Mutating an antibody Fv against cystatin

Target, cystatin: MSCGGLSEPKAATAETQQITQEIKSQLEEKESRKFDIFDAVSYKTQVVAGINYFIKIHVGNEEYFHVRVYQRLPHENKPVELTNYQSKKEKHEDLTYF

Starting Fv, with each chain numbered sequentially: VH: QVQLVQSGAEVKKPGSSVKVSCKASGGTFDIDFQEISWVRQAPGQGLEWMGGIILIIDLTNYAQKFQGRVTITADESTSTAYMELSSLRSEDTAVYYCARKSYLLNKPVWGQGTTVTVSS VL: DIQMTQSPSSVSTSVGDRVTITCRASQDIDKYVAWYQQKPGKAPKLLIYDADKLQSGVPSRFSGSGSGTDFTLTISTLQPEDFATYYCQQYDDLPYTFGGGTKVDIK

The two are predicted to dock like this:
Amino acid sequence: MSCGGLSEPKAATAETQQITQEIKSQLEEKESRKFDIFDAVSYKTQVVAGINYFIKIHVGNEEYFHVRVYQRLPHENKPVELTNYQSKKEKHEDLTYF
Amino acid sequence: QVQLVQSGAEVKKPGSSVKVSCKASGGTFDIDFQEISWVRQAPGQGLEWMGGIILIIDLTNYAQKFQGRVTITADESTSTAYMELSSLRSEDTAVYYCARKSYLLNKPVWGQGTTVTVSS
Amino acid sequence: DIQMTQSPSSVSTSVGDRVTITCRASQDIDKYVAWYQQKPGKAPKLLIYDADKLQSGVPSRFSGSGSGTDFTLTISTLQPEDFATYYCQQYDDLPYTFGGGTKVDIK
């Protein structure tokens, strides 16, 4: 089965915020900083051998990140993984494949 | 708060099929994060998982016991899931429950149950 | 399939007692166990998930413990509304499976 395309953008939900919290320490480590504000704003999905979530995260001070988070199929019960990210994004900058 | 409302009780003859519906009320299915499971309980017996569907990828999984007789589907536009069980036998007499779960938040919501009676 | 061996099958007890119910999995299921309460004619109600996490709205007299293969549900001070049947369920691997149930009755 080929990879699916990116979904339309959607507003963050409680589930999106949960994914965001689960990868917070991973991003803090890669950025060598702590975030006092770490709010999911929006996301897109991509179906692969699991699900890629592309999430826009607000970290305060008009600063945004775009993250890619991989979720294995739910029955595998594996933690989500931050697989890539982009820093210094703008508030209205579109989530894209990366 | 989302509630799951299931279709009404059914009386069926052996060899026939039944299709039970499970509709979200007070919200919609959030297909990006939810799975729907079907669980049955025969009179005086315990709970038995029959199968489920992971909505975003339309992936169904069935317990081996029901493989070939059960079909689980979902309709996003109506926020309704379905379980169809064919080739009914008397031992299929049970209450059939649907349960919706966010696989990330672990907040299951259960339907009220649908009694299916299979008798000749 | 993962078997969940639940014990005891029933217990006759009094208001105020401590009740302990166990489940043993046929293989390591880490923490992926839930505990449900079911009253006659009603759908199961989630009490505990991920072995030891209390579901919102569930009284603190309910607690769960265990990891790997051995899991326990404890009711510290049984209340009149706690007379019910309790089930464990594993969700580590498909098919998800339930224990046989424990009926908690008034003595």
């Amino acid at each position: 089965m080929s990879c699916g395309g990116l979904s339309e953008p959607k507003a963050a939900t409680a589930e999106t915020q949960q994914i965001t919290q689960e990868i917070k320490s991973q991003l803090e480590e890669k950025e060598s900083r702590k975030f006092d504000i770490f709010d999911a704003v929006s996301y897109k999905t991509q179906v692969v051998a699991g699900i890629n979530y592309f999430i826009k995260i607000h970290v305060g001070n008009e600063e945004y990140f775009h993250v890619r988070v991989y979720q294995r199929l739910p029955h595998e019960n594996k933690p989500v993984e931050l697989t890539n990210y982009q820093s210094k994004k703008e508030k209205h900058e579109d989530l894209t494949y990366f | 708060q989302v509630q799951l409302v299931q279709s009404g009780a059914e009386v069926k003859k052996p060899g026939s099929s039944v299709k039970v519906s499970c509709k979200a009320s007070g919200g919609t299915f959030d297909i990006d994060f939810q799975e729907i499971s079907w669980v049955r309980q025969a009179p005086g017996q315990g709970l038995e998982w029959m199968g489920g569907i992971i909505l975003i990828i339309d992936l169904t999984n069935y317990a081996q016991k029901f493989q070939g007789r059960v079909t689980i589907t979902a309709d996003e536009s109506t926020s309704t899931a379905y379980m169809e069980l064919s080739s009914l036998r008397s031992e299929d007499t049970a209450v059939y429950y649907c349960a919706r779960k966010s696989y990330l938040l672990n907040k299951p919501v259960w339907g009220q149950g649908t009694t299916v009676t299979v008798s000749s | 399939d993962i078997q969940m061996t639940q014990s005891p099958s029933s217990v006759s007890t009094s208001v105020g007692d401590r009740v302990t119910i166990t489940c043993r999995a046929s293989q390591d299921i880490d923490k992926y166990v839930a505990w449900y309460q079911q009253k006659p004619g009603k759908a199961p109600k989630l009490l505990i998930y991920d072995a030891d996490k209390l579901q919102s709205g569930v009284p603190s007299r309910f607690s769960g413990s265990g990891s790997g293969t051995d899991f326990t549900l404890t009711i510290s001070t049984l209340q009149p509304e706690d007379f019910a049947t309790y089930y464990c369920q594993q969700y580590d691997d498909l098919p998800y499976t339930f224990g046989g149930g424990t009926k908690v009755d008034i003595k």

Structures and outcomes were computed rather than measured, with each mutation's effect inferred from how the predicted interface was rated.

1. Heavy I57N + heavy L104I + light D92N was predicted to bind far better than the starting Fv and became the baseline. The start had no reliable placement on cystatin, so it offered no contacts for comparison. Heavy I104 in CDR-H3 now rested against target helix residues E15, Q18 and I19, light N92 made a backbone hydrogen bond to target N77, and heavy N57 grazed target V47 and L73. Isoleucine's branching may have suited the helix, but the three mutations shared the credit.

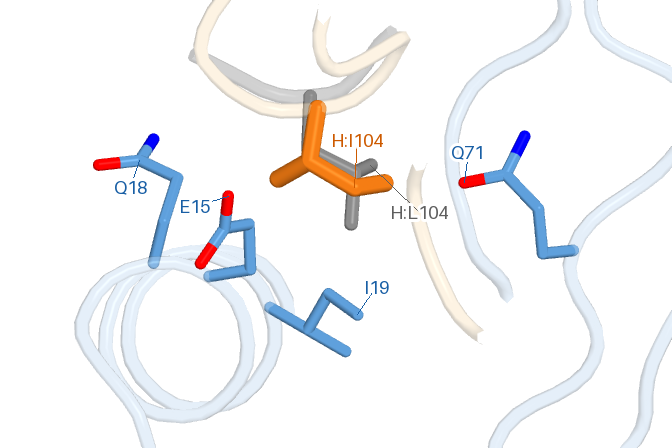
Heavy L104I, with the old side chain gray, the new one orange, and target E15, Q18, I19 and Q71 blue. Here and below, any dashes link polar atoms that lie close in one sampled model; the discussion ignores those that don't recur across predictions.

2. Heavy D32L + heavy F33N + heavy Y103L + light N92H scored far below the baseline, with no dependable binding mode. In CDR-H1, heavy D32 had formed a salt bridge with target K10 and a hydrogen bond to target Y43, while heavy F33 lay against target E15, Y43 and Y53. Heavy Y103 had met target I51, Q71 and P74. Removing a charge and two rings probably took away too much support.

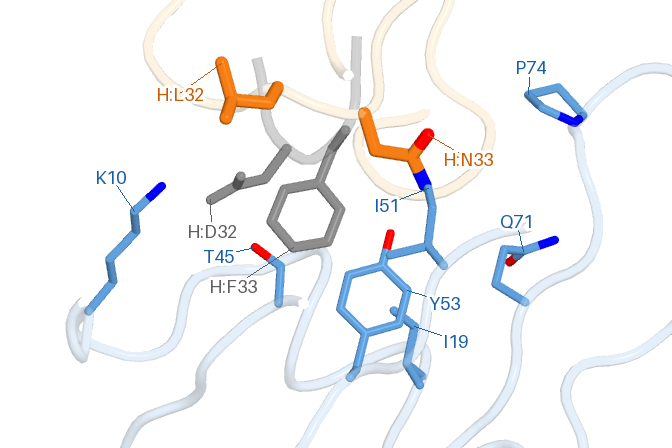
Heavy F33N + heavy D32L laid onto the baseline pose, near target K10, I19, T45 and Y53.

3. Heavy L59K + heavy N106F scored about level with the baseline and was not kept. In CDR-H2, heavy L59 had leaned on target L73, whereas the lysine only brushed target H75. Heavy position 106 made no lasting contact with either side chain, and light Y32 lost its hydrogen bond to the backbone of target N77. These shifts were apparently minor or offset one another.

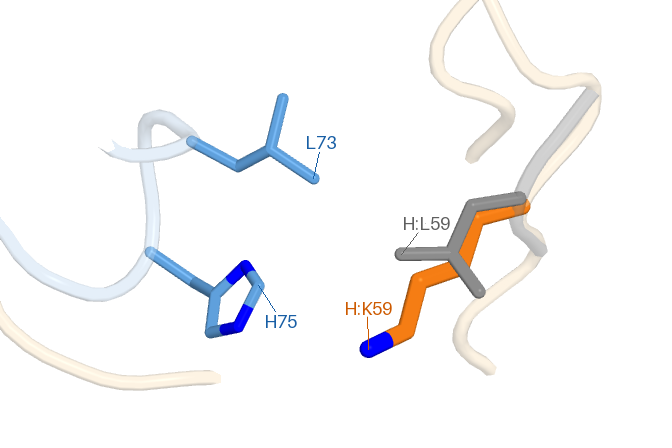
Heavy L59K beside target L73 and H75.

4. Heavy D32L + heavy S102T was predicted to destabilize the complex greatly, leaving the Fv's placement uncertain. Leucine could not reproduce the bonds from heavy D32 to target K10 and Y43, which offered a likely explanation. However, heavy S102 had hydrogen-bonded to target E15, and threonine's extra methyl group might also have interfered.

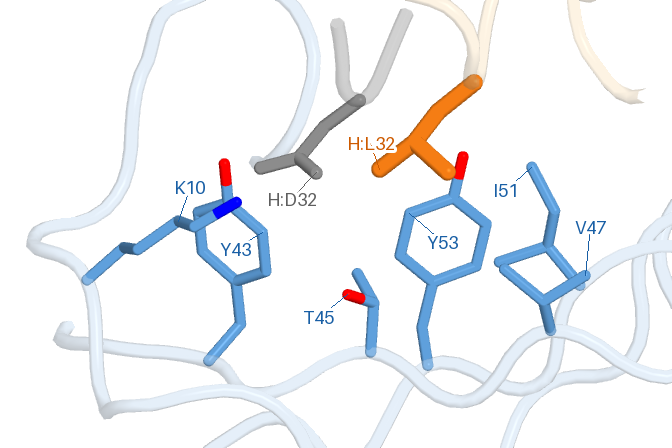
Heavy D32L among target K10, Y43, T45 and Y53.

5. Heavy I31V + heavy S102N + heavy P108E + light D52T was expected to enhance affinity, and all four mutations were carried forward. Heavy N102 touched and hydrogen-bonded to target E15 as serine had, since an amide can also donate to a carboxylate. The other three positions made no steady target contact. Heavy D32 lost contacts with target T45 and Y53, as did heavy Y103 with target I51, so the contacts did not explain the gain.

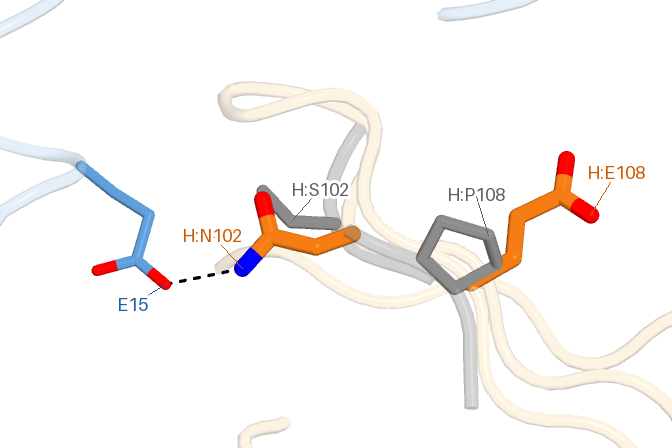
Heavy S102N + heavy P108E, shown with target E15.

6. Heavy D30N + heavy T60A was predicted to bind worse. Heavy D30 had sat near the like-charged target E15, and the neutral asparagine still skimmed that residue, so easing an apparent repulsion was not enough. Heavy position 60 stayed off the target, although contact with target L73 passed from heavy L59 to heavy I54, suggesting a shift in CDR-H2.

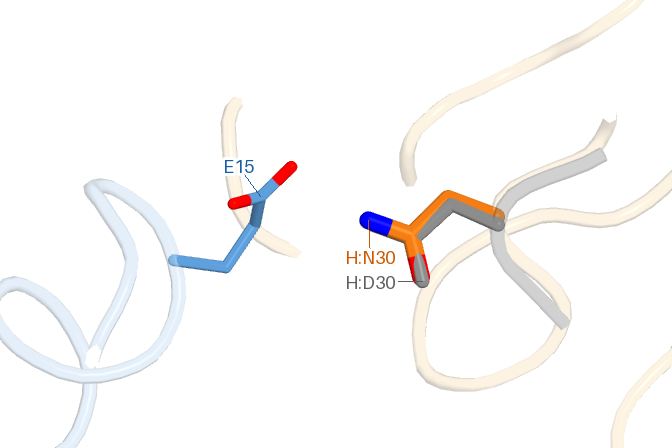
Heavy D30N near target E15.

7. Heavy F33L + light Y32W + light Y91A + light N92Y was strongly disfavored by the calculation, which found no trustworthy arrangement. Light Y32 and Y91 had both hydrogen-bonded with target N77, with light N92 lying alongside. Reshaping that cluster while removing the heavy F33 ring from target Y43 and Y53 plausibly weakened both chains' hold at once.

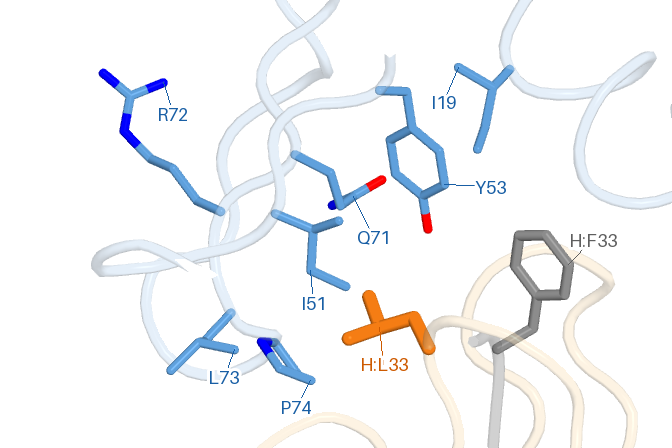
Heavy F33L with target I19, I51, Y53 and Q71 to P74.

8. Heavy D30N + light V33L scored below the baseline. Heavy N30 removed the like-charge pairing with target E15 but formed no steady contact, light position 33 remained away from the target, and heavy I54 gained contact with target L73. Two setbacks with different partners suggested that aspartate was preferred at heavy position 30, for reasons the contacts did not reveal.

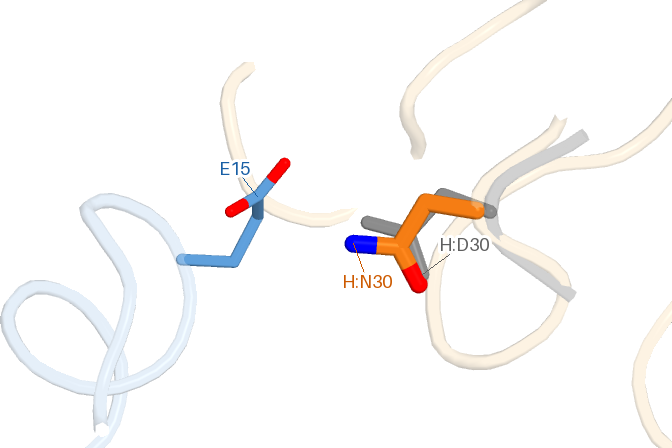
Heavy D30N and target E15.

9. Heavy F33Y + heavy I54N was expected to reduce affinity sharply, and no convincing complex emerged. Tyrosine kept the ring that had nestled against target E15, Y43 and Y53, but its hydroxyl may not have fitted. Asparagine put a polar group where heavy I54 had covered the nonpolar target P74. Either mutation could have been responsible.

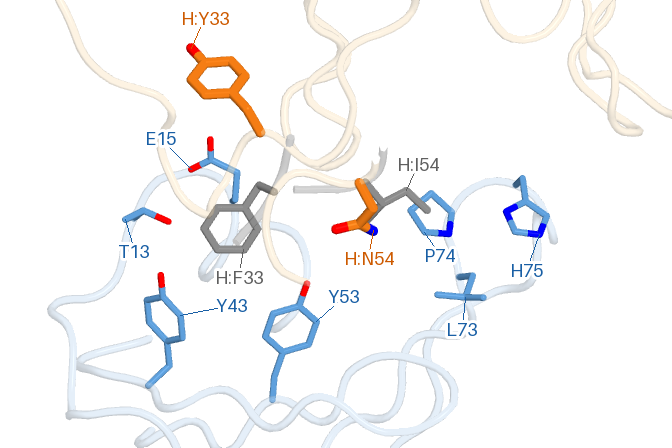
Heavy F33Y + heavy I54N laid onto the baseline pose, with target E15, Y43, Y53 and P74.

10. Heavy D30M + heavy D32S + heavy F33L + heavy I104D was predicted to bind far worse and could not be placed reliably. It gave up both the charge that paired with target K10 and the ring beside target Y43 and Y53. It also put an acid where heavy I104 had met target E15, Q18 and I19, probably trading nonpolar contact for repulsion.

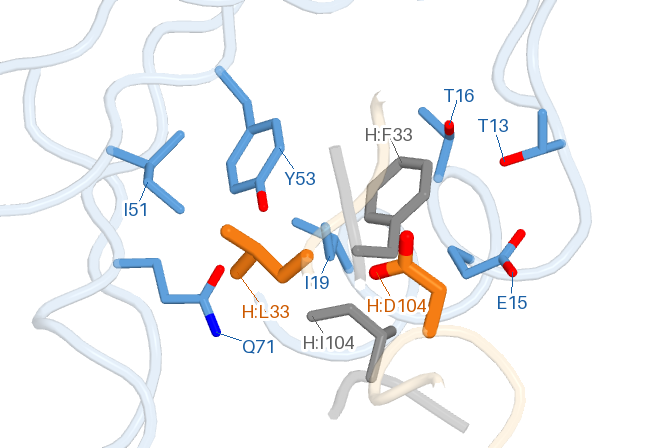
Heavy F33L + heavy I104D laid onto the baseline pose, with target E15, I19, I51 and Y53.

11. Heavy D30N + heavy D58G + light D30S scored far below the baseline and lacked a well-defined binding mode. Heavy D30 had merely neighbored target E15, and the other two aspartates had made no steady target contact. Direct contacts therefore left the loss unexplained, though altered loop shape or overall charge might have mattered.

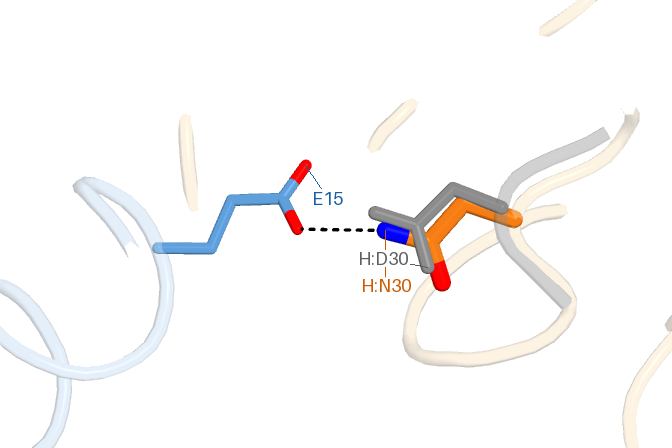
Heavy D30N, drawn with target E15.

12. Heavy L59F + heavy N61Y + light Y32G was predicted to destabilize the complex severely. Heavy F59 kept leucine's contact with target L73 and added target H75, while heavy Y61 lost asparagine's faint touch on that histidine. Glycine erased the ring contact and hydrogen bond between light Y32 and target N77. That loss may have outweighed the gains, which included a backbone hydrogen bond from light N92 to the same residue.

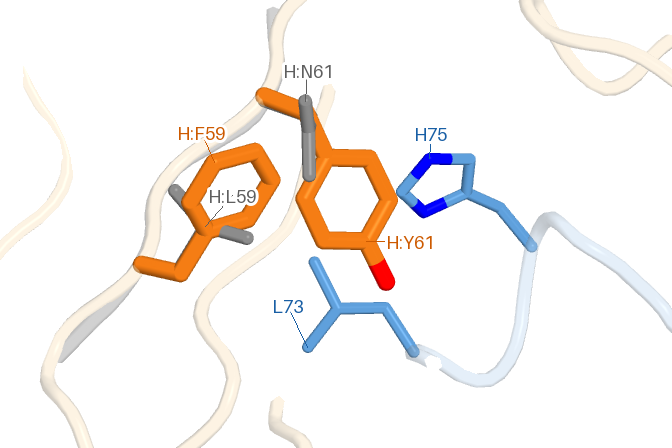
Heavy L59F + heavy N61Y near target L73 and H75.

13. Heavy E35A + heavy N57S + light D93S was favored by the calculation and became the baseline. Heavy S57 only grazed target V47, where asparagine had made fuller contact, and the other two positions had no steady target contact before or after. Shedding two acids may have helped indirectly, but no new interaction accounted for the result.

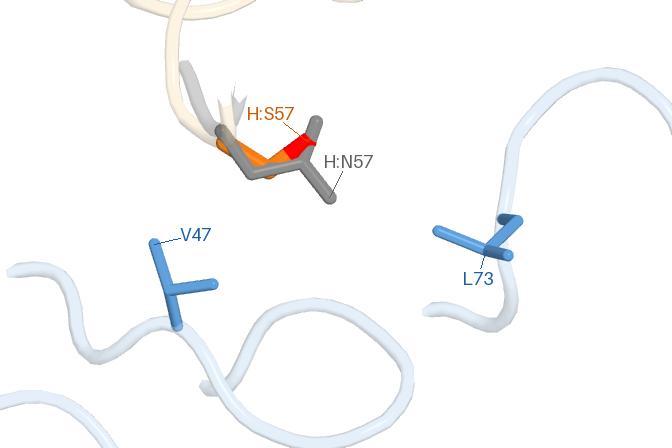
Heavy N57S beside target V47 and L73.

14. Heavy D32I + heavy F33N + heavy Y103V + heavy I104N was expected to reduce affinity greatly, and the Fv found no reliable position. The original side chains had together engaged target K10, Y43, Y53, Q71, P74 and the helix around E15. Each replacement changed size or polarity substantially, probably dismantling the center of the interface.

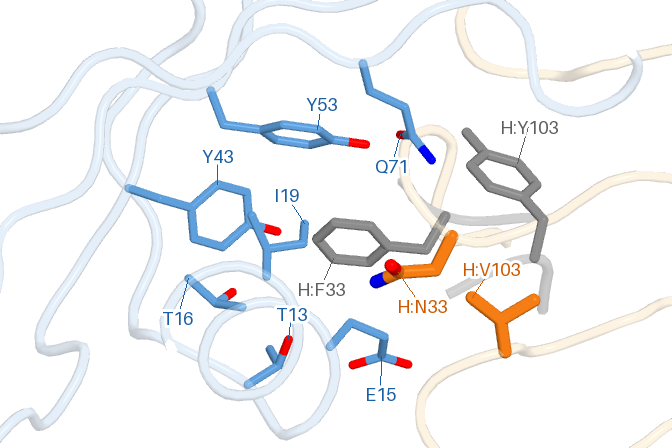
Heavy Y103V + heavy F33N laid onto the baseline pose, with target E15, Y43, Y53 and Q71.

15. Heavy I54L + heavy Y103K + light L94I was predicted to bind much worse. Heavy L54 still met target P74, and light I94 still met target H75. Heavy K103 kept tyrosine's contact with target P74 but lost target Q71, and heavy D30 again lay close to target E15. A flexible, charged chain was probably a poor substitute for the broad ring, although the two subtler swaps could have contributed.

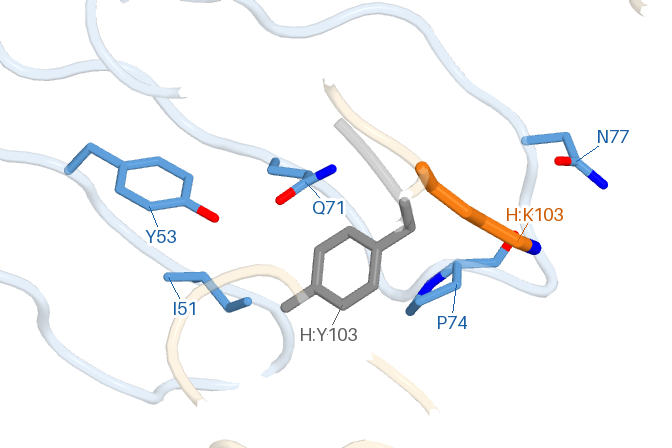
Heavy Y103K among target I51, Y53, Q71, P74 and N77.

16. Heavy I56K + heavy L59Y + heavy Y103V was heavily disfavored. Heavy I56 had covered a largely nonpolar strand patch of target T45, V47 and I51. Lysine still reached it and hydrogen-bonded to the threonine, but brought a positive charge near target K10. Heavy V103 lost target P74 and scarcely reached target Q71, while heavy Y59 preserved contact with target L73. Repulsion and the missing ring were both plausible causes.

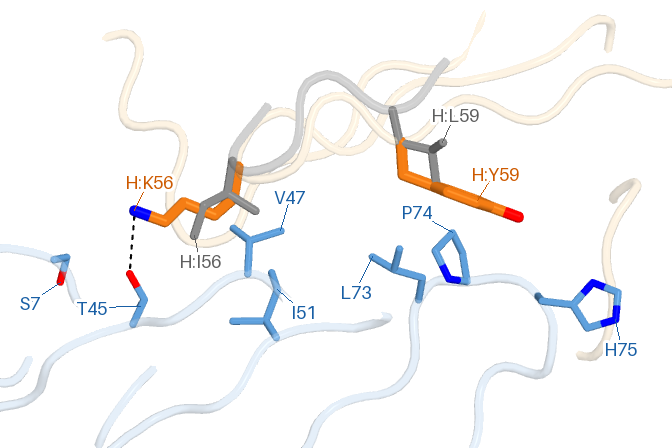
Heavy I56K + heavy L59Y with target T45, V47, I51 and L73.

17. Heavy S57N + heavy L59K scored above the baseline and replaced it. The restored asparagine regained fuller contact with target V47. Heavy K59 lay against target L73 as leucine had, presumably through its hydrocarbon stem, and heavy I54 now reached that residue too. Closer CDR-H2 packing may have helped, but it seemed to depend on context: the same lysine was part of the neutral variant 3, and the serine part of the favored variant 13.

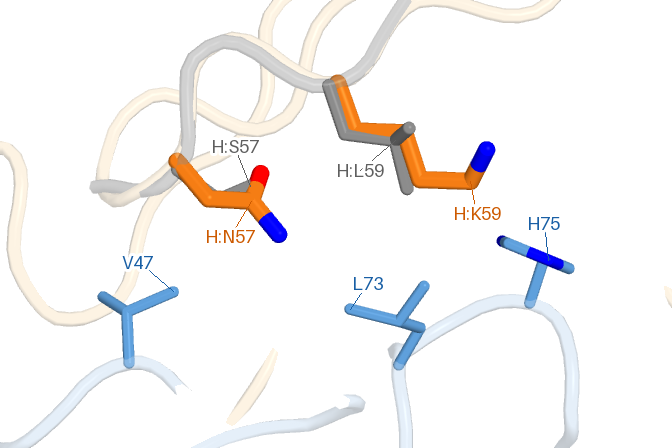
Heavy L59K + heavy S57N near target V47, L73 and H75.

18. Heavy D32L + heavy I56L + light Y91F was predicted to bind far worse. Heavy L32 touched target T45 but lost the salt bridge to target K10 and the hydrogen bond to target Y43. Heavy L56 no longer reached target T45, heavy F33 lost target I19 and Y43, and heavy N57 lost target V47. Light F91 retained its backbone hydrogen bond to target N77, so the heavy-chain mutations seemed the likelier cause.

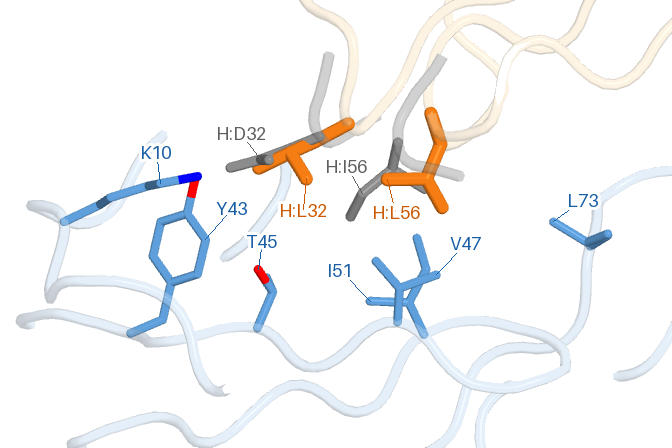
Heavy D32L + heavy I56L among target K10, Y43, T45, V47 and I51.

Variant 17 was the best design overall and was predicted to bind far better than the start, with a confidently modelled interface. It carried heavy I31V + E35A + I57N + L59K + S102N + L104I + P108E and light D52T + D92N + D93S.

Final Fv: VH: QVQLVQSGAEVKKPGSSVKVSCKASGGTFDVDFQAISWVRQAPGQGLEWMGGIILINDKTNYAQKFQGRVTITADESTSTAYMELSSLRSEDTAVYYCARKNYILNKEVWGQGTTVTVSS VL: DIQMTQSPSSVSTSVGDRVTITCRASQDIDKYVAWYQQKPGKAPKLLIYDATKLQSGVPSRFSGSGSGTDFTLTISTLQPEDFATYYCQQYNSLPYTFGGGTKVDIK

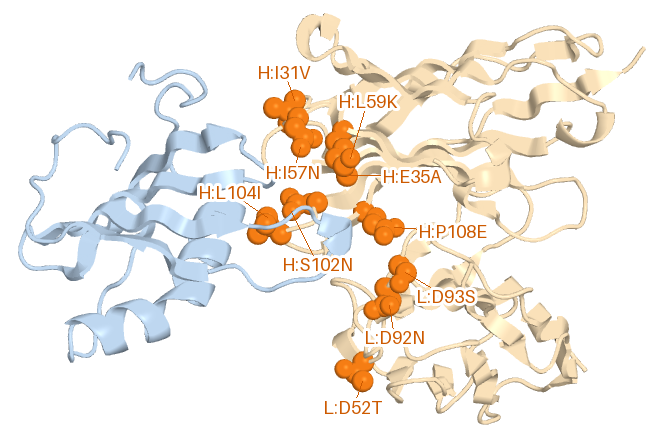
The whole final complex, with cystatin pale blue, the Fv pale orange, and side chains that differ from the start as orange spheres.

The predictions favored a binder that combined a few polar anchors with well-fitted nonpolar side chains. The anchors were an acid at heavy 32 for target K10 and Y43, a small hydrogen-bond donor such as asparagine at heavy 102 for target E15, and a tyrosine at light 32 for target N77, supported by a backbone bond at light 91. Rings were preferred at heavy F33, against target I19, Y43 and Y53, and at heavy Y103, against target Q71 and P74.

Around them, aliphatic heavy I104 and L105 covered the target helix from A14 to I19, heavy I56 covered target T45, V47 and I51, and heavy I54 met target L73 and P74. Light L94 and Y96 rested on target H75. Heavy positions 57 and 59 were more tolerant, with asparagine and lysine in the best design.

The calculations disfavored every variant that replaced heavy D32, F33 or Y103, as well as those that put polar or charged groups at heavy 54, 56 or 104, altered light Y32, or neutralized heavy D30 despite its acidic neighbor. Because mutations always came in groups, these preferences were patterns across variants rather than isolated effects.